# Tuning a minibinder against a Halobacteriales NUDIX hydrolase

The binder covers a patch of this NUDIX family hydrolase made up largely of a helix and the loop that follows it. Acidic side chains line one part of the patch, with valines, a proline and a lysine nearby.

Target sequence: MALGLPHRNDEIFVARLYDTDNDERFYRPIGGGIEFGEYSPAAIVREFDEELDISVKVGDYLGSIENVFSFAGTAGHEVIFIYEIEPTDDLWSVAQLEGHDDGDVTFTGEWKSLSEFDHEDDPLYPDGLLRLIREDTKHVVPRC

Starting binder, a helical protein of 93 residues: MSIKEEMREYRKEMKAYLRKLAEENPDMSDEELAEEMVKYYSEGKAYFEENYDFSEEDEKLFLKYMVNGFFMLFYPRGADDEEVDEFLERLKQ

Predicted complex (target, then binder):
């Protein structure tokens, strides 16, 4: 999996998502699965285009996070590559954008201050992302 | 289906065509592949002009979609506005 992280001042651009199984709101950077034969930056460019209708240029590699999870009864294990996104007017000039997936699913992408994620009310995924942003580390294994 | 959604579907078809063309012809230059993208764009533009009230704003959006599709195939990190502008200027020659 690869995620792109636009960063301006103390804000990051994230998708506001909803987990219907747990009836919970959560936040995550834009991105998705890396397809066979696809580089991680290319996956990020593709996901921003498909979901937000914007072109981006992928910047510096921030690092990676391990994610071990269970979804719909299936065990998962991912390494998530995180990259910065170079500034672009399409994204840096707005407070929010409507996002689309294949089909009719929509979500809101928005700029949020990093301090908003210090509280339990605004979960930011993947776990360890704040640490990756705030610390001089290139690989995060979240605590249990 | 909205005109935007149809533009994206058309771009998806162009991307599939260019991917196959590049795979079958590994010696094709970026310029030669870009010329094929421009041909694909011109045919699509004609279709949209015939079937929609195709404004200047729609044309700019469609060109943006087609150029972005080209960069997604061949430039793993994408492109900034300067690189896109340089690319478009090269095609005019």
């Amino acid at each position: 999996m690869a995620l792109g992280l636009p960063h301006r001042n103390d804000e990051i651009f994230v998708a506001r998502l909803y987990d219907t199984d747990n009836d919970e709101r959560f936040y995550r950077p834009i991105g998705g699965g890396i397809e066979f034969g696809e580089y991680s930056p290319a996956a990020i460019v593709r996901e921003f285009d498909e979901e937000l209708d914007i072109s981006v240029k992928v910047g510096d590699y921030l690092g990676s996070i391990e994610n071990v999870f269970s979804f719909a009864g299936t065990a998962g294990h991912e390494v998530i590559f995180i990259y910065e996104i170079e500034p672009t007017d399409d994204l840096w000039s707005v407070a929010q954008l409507e996002g689309h997936d294949d089909g009719d699913v929509t979500f809101t992408g928005e700029w949020k201050s990093l301090s908003e994620f210090d509280h339990e009310d605004d979960p930011l995924y993947p776990d360890g992302l704040l640490r990756l942003i705030r610390e001089d580390t290139k690989h995060v294994v979240p605590r249990c | 289906m909205s005109i935007k959604e149809e533009m994206r579907e058309y771009r998806k078809e162009m991307k599939a065509y260019l991917r196959k063309l590049a795979e079958e012809n590994p010696d094709m230059s970026d310029e030669e592949l870009a010329e094929e993208m421009v041909k694909y764009y011109s045919e699509g533009k004609a279709y949209f002009e015939e079937n929609y009230d195709f404004s200047e704003e729609d044309e700019k959006l469609f060109l943006k979609y087609m150029v972005n599709g080209f960069f997604m195939l061949f430039y793993p990190r994408g492109a900034d506005d300067e690189e896109v502008d340089e690319f478009l200027e090269r095609l005019k020659q």

Every structure here is computed, and each verdict on binding reflects how good the predicted interface looks, with no experiment behind it. Each design changes the template, meaning the best binder so far, and is compared with it. Changed residues always belong to the binder.

## Design 1: Tyr65→Arg

Tyr65, in helix 3, hydrogen-bonds to the target's Asp53. Replacing it with arginine is predicted to destabilize the complex. Although the charge seems suited to an aspartate, the variant has no reliable placement on the target, so no new salt bridge can be claimed. The starting binder remains the template.

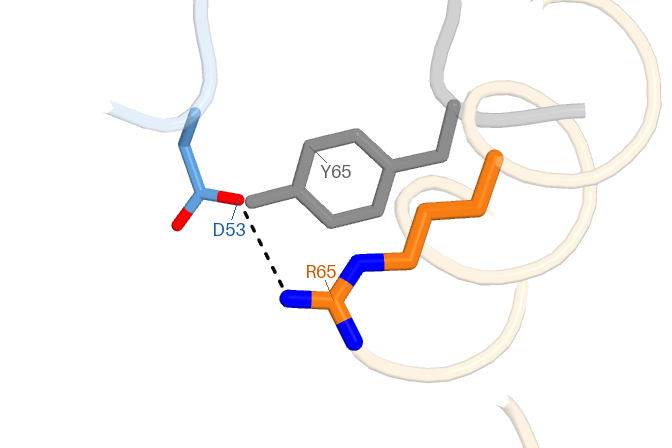
Tyr65→Arg beside target Asp53, with the old side chain gray, the new one orange and target residues blue. In every panel, a dashed line is a polar contact in that particular model; the description keeps to bonds found in a majority of the models.

## Design 2: Lys64→Glu + Tyr65→Leu

Lys64 has no persistent target contact, while its neighbour Tyr65 bonds to the target's Asp53. The modelled interaction gets weaker, and the docking becomes uncertain. Leucine cannot make that hydrogen bond, and glutamate adds negative charge near an acidic surface. Either could be responsible.

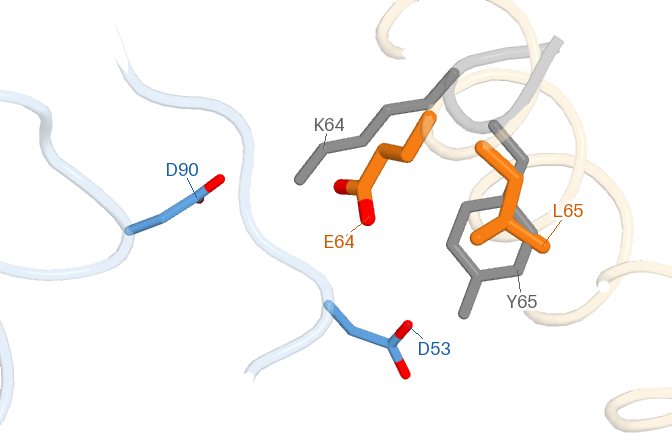
Lys64→Glu + Tyr65→Leu, overlaid on the template's pose, with target Asp53 and Asp90.

## Design 3: Arg11→Trp

From helix 1, Arg11 forms a salt bridge with the target's Asp49. Tryptophan here is predicted to diminish binding, leaving no dependable binding arrangement. A bulky, neutral ring is probably a poor substitute for a positive charge facing a carboxylate.

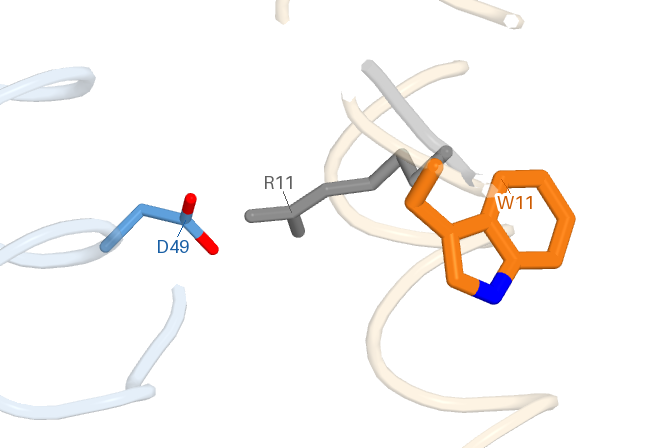
Arg11→Trp, overlaid on the template's pose, with target Asp49.

## Design 4: Arg8→Phe

One helical turn earlier, Arg8 pairs with the target's Asp53. With phenylalanine in its place, the modelled interaction weakens and the binder's position is unresolved. The ring offers neither charge nor hydrogen-bond donors, which likely leaves this acidic spot less well matched.

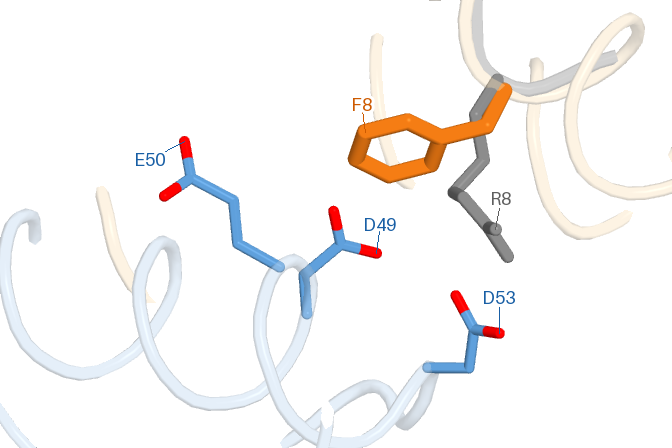
Arg8→Phe, overlaid on the template's pose, with target Asp49, Glu50 and Asp53.

## Design 5: Arg8→Lys + Arg11→Glu

These arginines form salt bridges with the target's Asp53 and Asp49, respectively. Changing both is predicted to destabilize the complex, and no trustworthy arrangement emerges. Lysine preserves the charge at position 8, whereas glutamate could repel Asp49. That makes the reversal the likelier cause, though the pair cannot show whether lysine is tolerated.

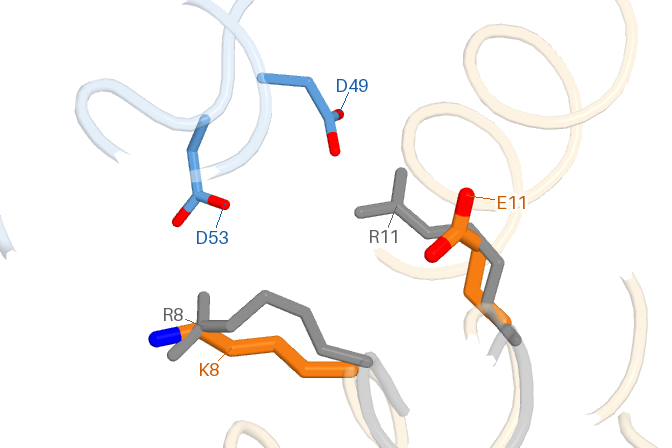
Arg8→Lys + Arg11→Glu, overlaid on the template's pose, with target Asp49 and Asp53.

## Design 6: Gly78→Asp

Gly78, in the loop after helix 3, grazes the target's Val45, Val56 and Lys57. Aspartate is predicted to diminish binding, and the variant does not settle clearly on the target. There may be little room for a side chain, or the loop may need a backbone shape that glycine adopts easily.

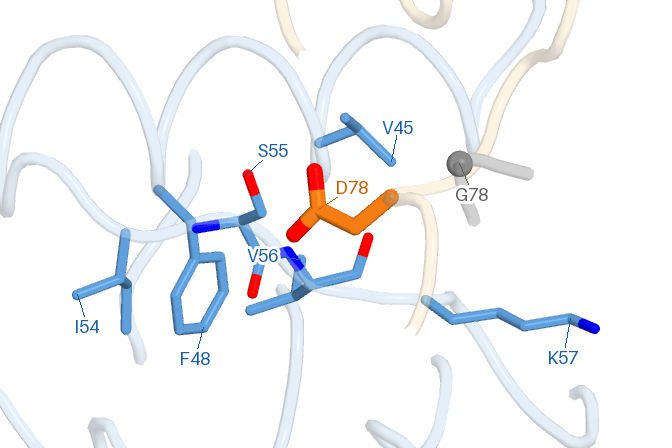
Gly78→Asp, overlaid on the template's pose, with target residues including Val45, Val56 and Lys57.

## Design 7: Arg77→Tyr + Ala79→Ser

In the same loop, Arg77 rests against the target's Pro41 and hydrogen-bonds to the backbones of Val58 and Gly59. Ala79 only brushes Val56 and Lys57. The modelled interaction gets much stronger, and this design becomes the template.

Tyr77 keeps the backbone bond to Val58, gives up the bond to Gly59, and lies against both Pro41 and Val58. Ser79 lightly touches target residues Ser55 through Lys57. An aromatic ring plausibly suits the nonpolar proline and valine, but the gain belongs to the pair of changes.

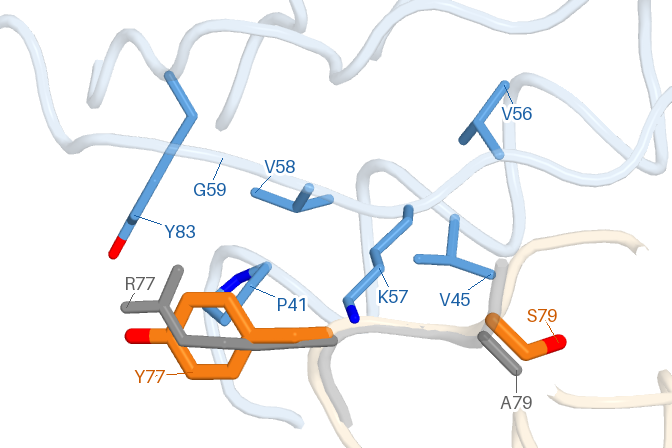
Arg77→Tyr + Ala79→Ser, with target residues including Pro41, Val56, Lys57 and Val58.

## Design 8: Tyr77→Trp

Tyr77 sits against the target's Pro41 and Val58 and shares a backbone bond with the latter. Enlarging the ring is predicted to destabilize the complex, so tyrosine stays. Tryptophan retains those contacts and also reaches the target's Tyr83. The contacts alone do not explain the loss, though the larger ring may fit less comfortably.

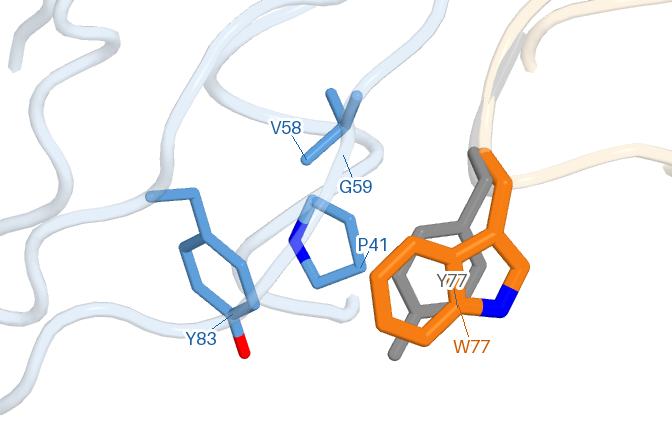
Tyr77→Trp, with target Pro41, Val58, Gly59 and Tyr83.

## Design 9: Lys15→Met + Tyr65→Arg

Lys15, in helix 1, makes no lasting target contact. Tyr65 leans on the target's Asp53 and hydrogen-bonds to it. Together the changes are predicted to boost binding, and both enter the template.

Arg65 forms salt bridges with the target's Asp49 and Asp53, while Met15 stays out of steady contact. Elsewhere, the binder's Asn68 now nestles against target Ser55, and its Lys4 loses a salt bridge to Asp53. The same arginine fared worse in design 1, so context matters: the revised loop may hold it in a useful position, or Met15 may help indirectly.

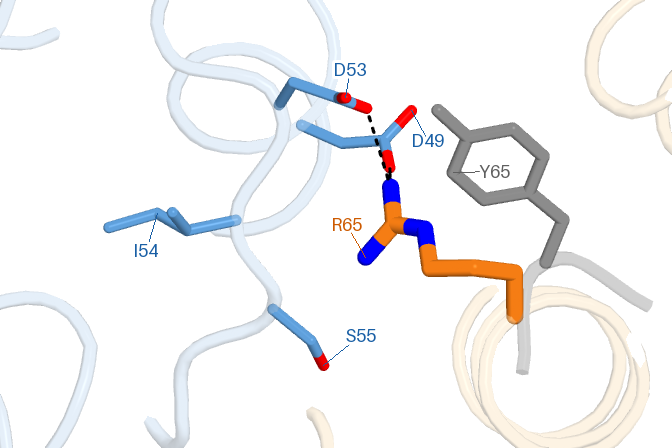
Tyr65→Arg, with target Asp49, Asp53, Ile54 and Ser55.

## Design 10: Gly78→Leu + Ser79→Asp

Gly78 skims the target's Val45 and Val56, and Ser79 now shares a backbone hydrogen bond with Val56. This pair is predicted to diminish binding sharply, with no credible docking. As in design 6, a side chain at position 78 may crowd the loop or alter its shape, although Asp79 could also contribute.

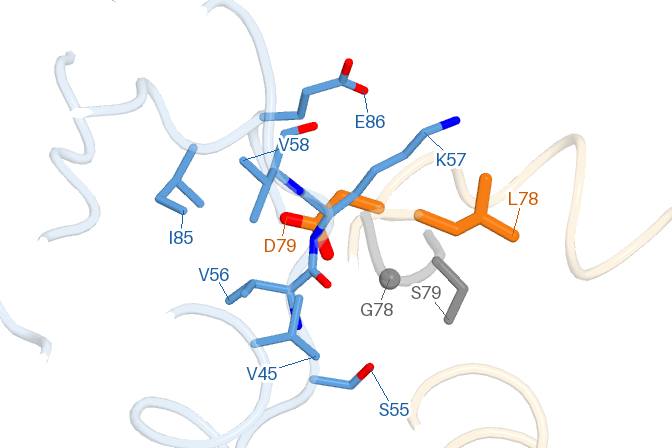
Gly78→Leu + Ser79→Asp, overlaid on the template's pose, with target residues including Val45, Ser55 and Val56.

## Design 11: Met66→Leu

Met66 lies in helix 3 without consistently touching the target. With leucine, the modelled interaction gets much weaker. Leu66 makes no steady contact either, so the interface offers no explanation. The branched side chain might disturb the binder's own packing.

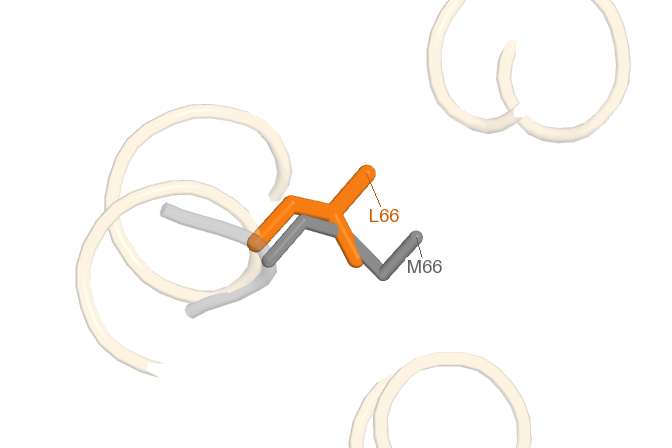
Met66→Leu, with no target residue near enough to show.

## Design 12: Glu83→Asp

Glu83, in helix 4, lies against the target's Lys57 and forms a salt bridge with it. The shorter acid is predicted to stabilize the complex and is carried forward. Asp83 keeps both interactions, and the binder's Ser79 gains hydrogen bonds to target Ser55, including one involving the backbone. A shorter reach to the lysine may let the neighbouring loop sit closer.

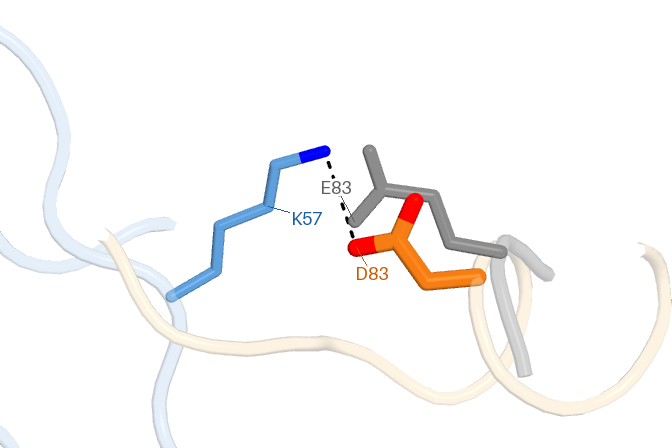
Glu83→Asp, with target Lys57.

## Design 13: Glu43→Ala

Glu43, in helix 2, has no regular partner on the target. Alanine is predicted to destabilize the complex greatly. It makes no steady contact either, and a close approach of like charges, binder Asp80 and target Glu86, disappears. That should if anything help, so the contacts leave this result unexplained.

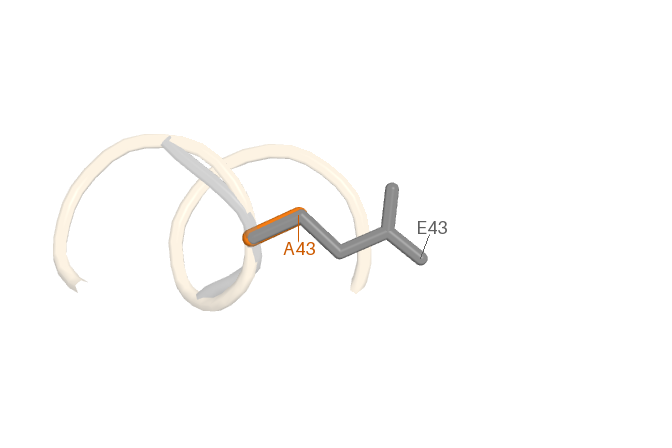
Glu43→Ala, with the old binder overlaid on the new pose and no target residue near enough to show.

## Design 14: Ala16→Glu

Ala16, in helix 1, has no sustained contact with the target. Glutamate leaves predicted binding essentially unchanged, and the template is kept. The new side chain also finds no steady partner, which may be why its charge is tolerated.

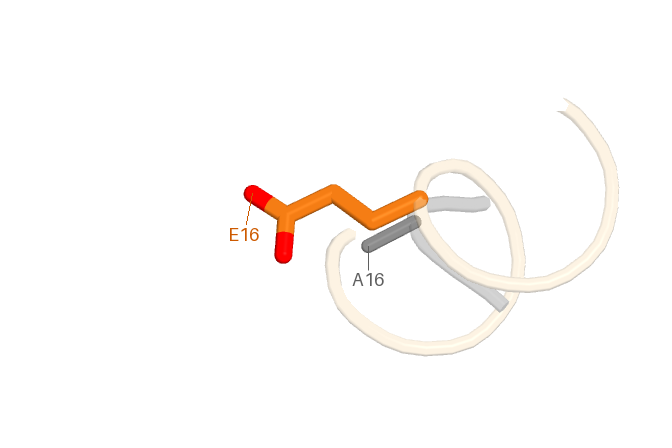
Ala16→Glu, with no target residue near enough to show.

## Design 15: Lys12→Asp + Ala16→Glu

Neither Lys12 nor Ala16, a turn apart in helix 1, steadily touches the target. The modelled interaction becomes far weaker, and the binder's placement is doubtful. Since Glu16 alone made little difference, suspicion falls on Asp12 or the combination. Added negative charge might unsettle the helix or dampen its attraction to the acidic patch.

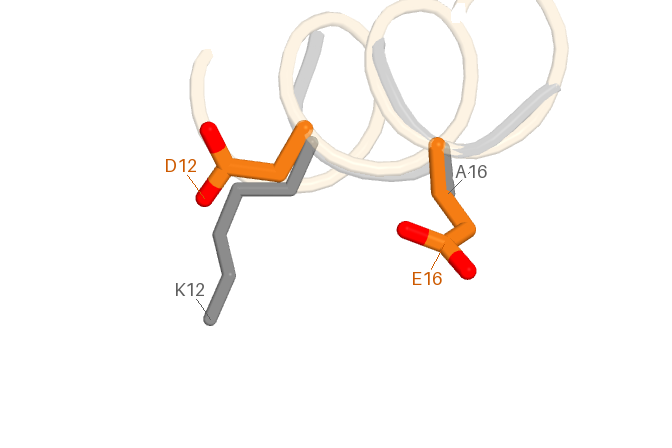
Lys12→Asp + Ala16→Glu, overlaid on the template's pose, with no target residue near enough to show.

## Design 16: Tyr77→Val + Asp83→Tyr

Tyr77 covers the target's Pro41 and Val58, with a backbone bond to Val58, while Asp83 pairs with target Lys57. A steep drop in binding is predicted, and no convincing arrangement remains. Valine offers less packing surface and tyrosine cannot form the salt bridge, but their effects cannot be separated.

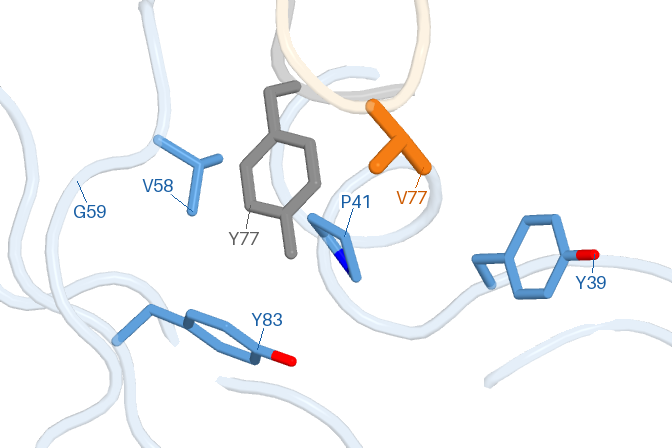
Tyr77→Val, overlaid on the template's pose, with target residues including Pro41 and Val58.

## The resulting binder

Design 12 is the best overall, carrying Lys15→Met + Tyr65→Arg + Arg77→Tyr + Ala79→Ser + Glu83→Asp. It is predicted to bind far more strongly than the starting binder, with a confidently modelled interface.

Final sequence: MSIKEEMREYRKEMMAYLRKLAEENPDMSDEELAEEMVKYYSEGKAYFEENYDFSEEDEKLFLKRMVNGFFMLFYPYGSDDEDVDEFLERLKQ

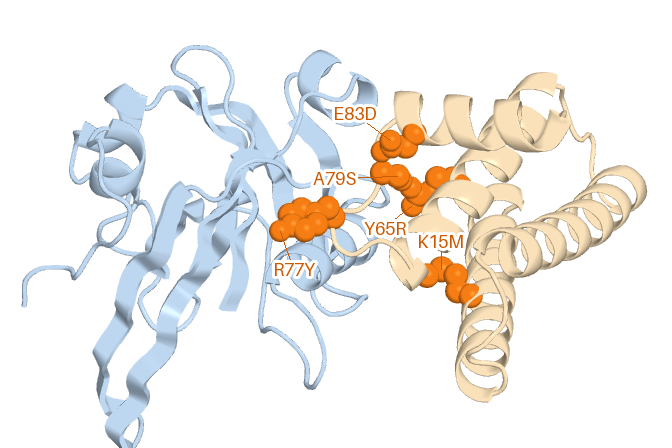
The final complex, with the target pale blue, the binder pale orange and the changed side chains as orange spheres.

## What this target wants

The predictions favor positive charge facing the target's Asp49 and Asp53, supplied by the binder's Arg8, Arg11 and, in the right context, Arg65. In the final model, binder Lys64 also pairs with target Asp90, while Met72 packs against Val45 and Asp49, and Asn68 against Ser55.

The binder's loop holds the target through backbone bonds, from Pro76 to Ala42, Tyr77 to Val58 and Ser79 to Val56. The models favor tyrosine at 77 over Pro41 and Val58, glycine at 78, a small polar serine at 79 beside Ser55, and a short acid at 83 facing Lys57.

They disfavor aromatic replacements for Arg8 or Arg11, tryptophan at 77, and the larger residues tried at 78. Designs that turn positive residues acidic at 11, 12 or 64 also fare worse, though each carries another change. Finally, keep the binder's Glu43 and Met66: a residue can matter greatly to predicted binding without steadily touching the target.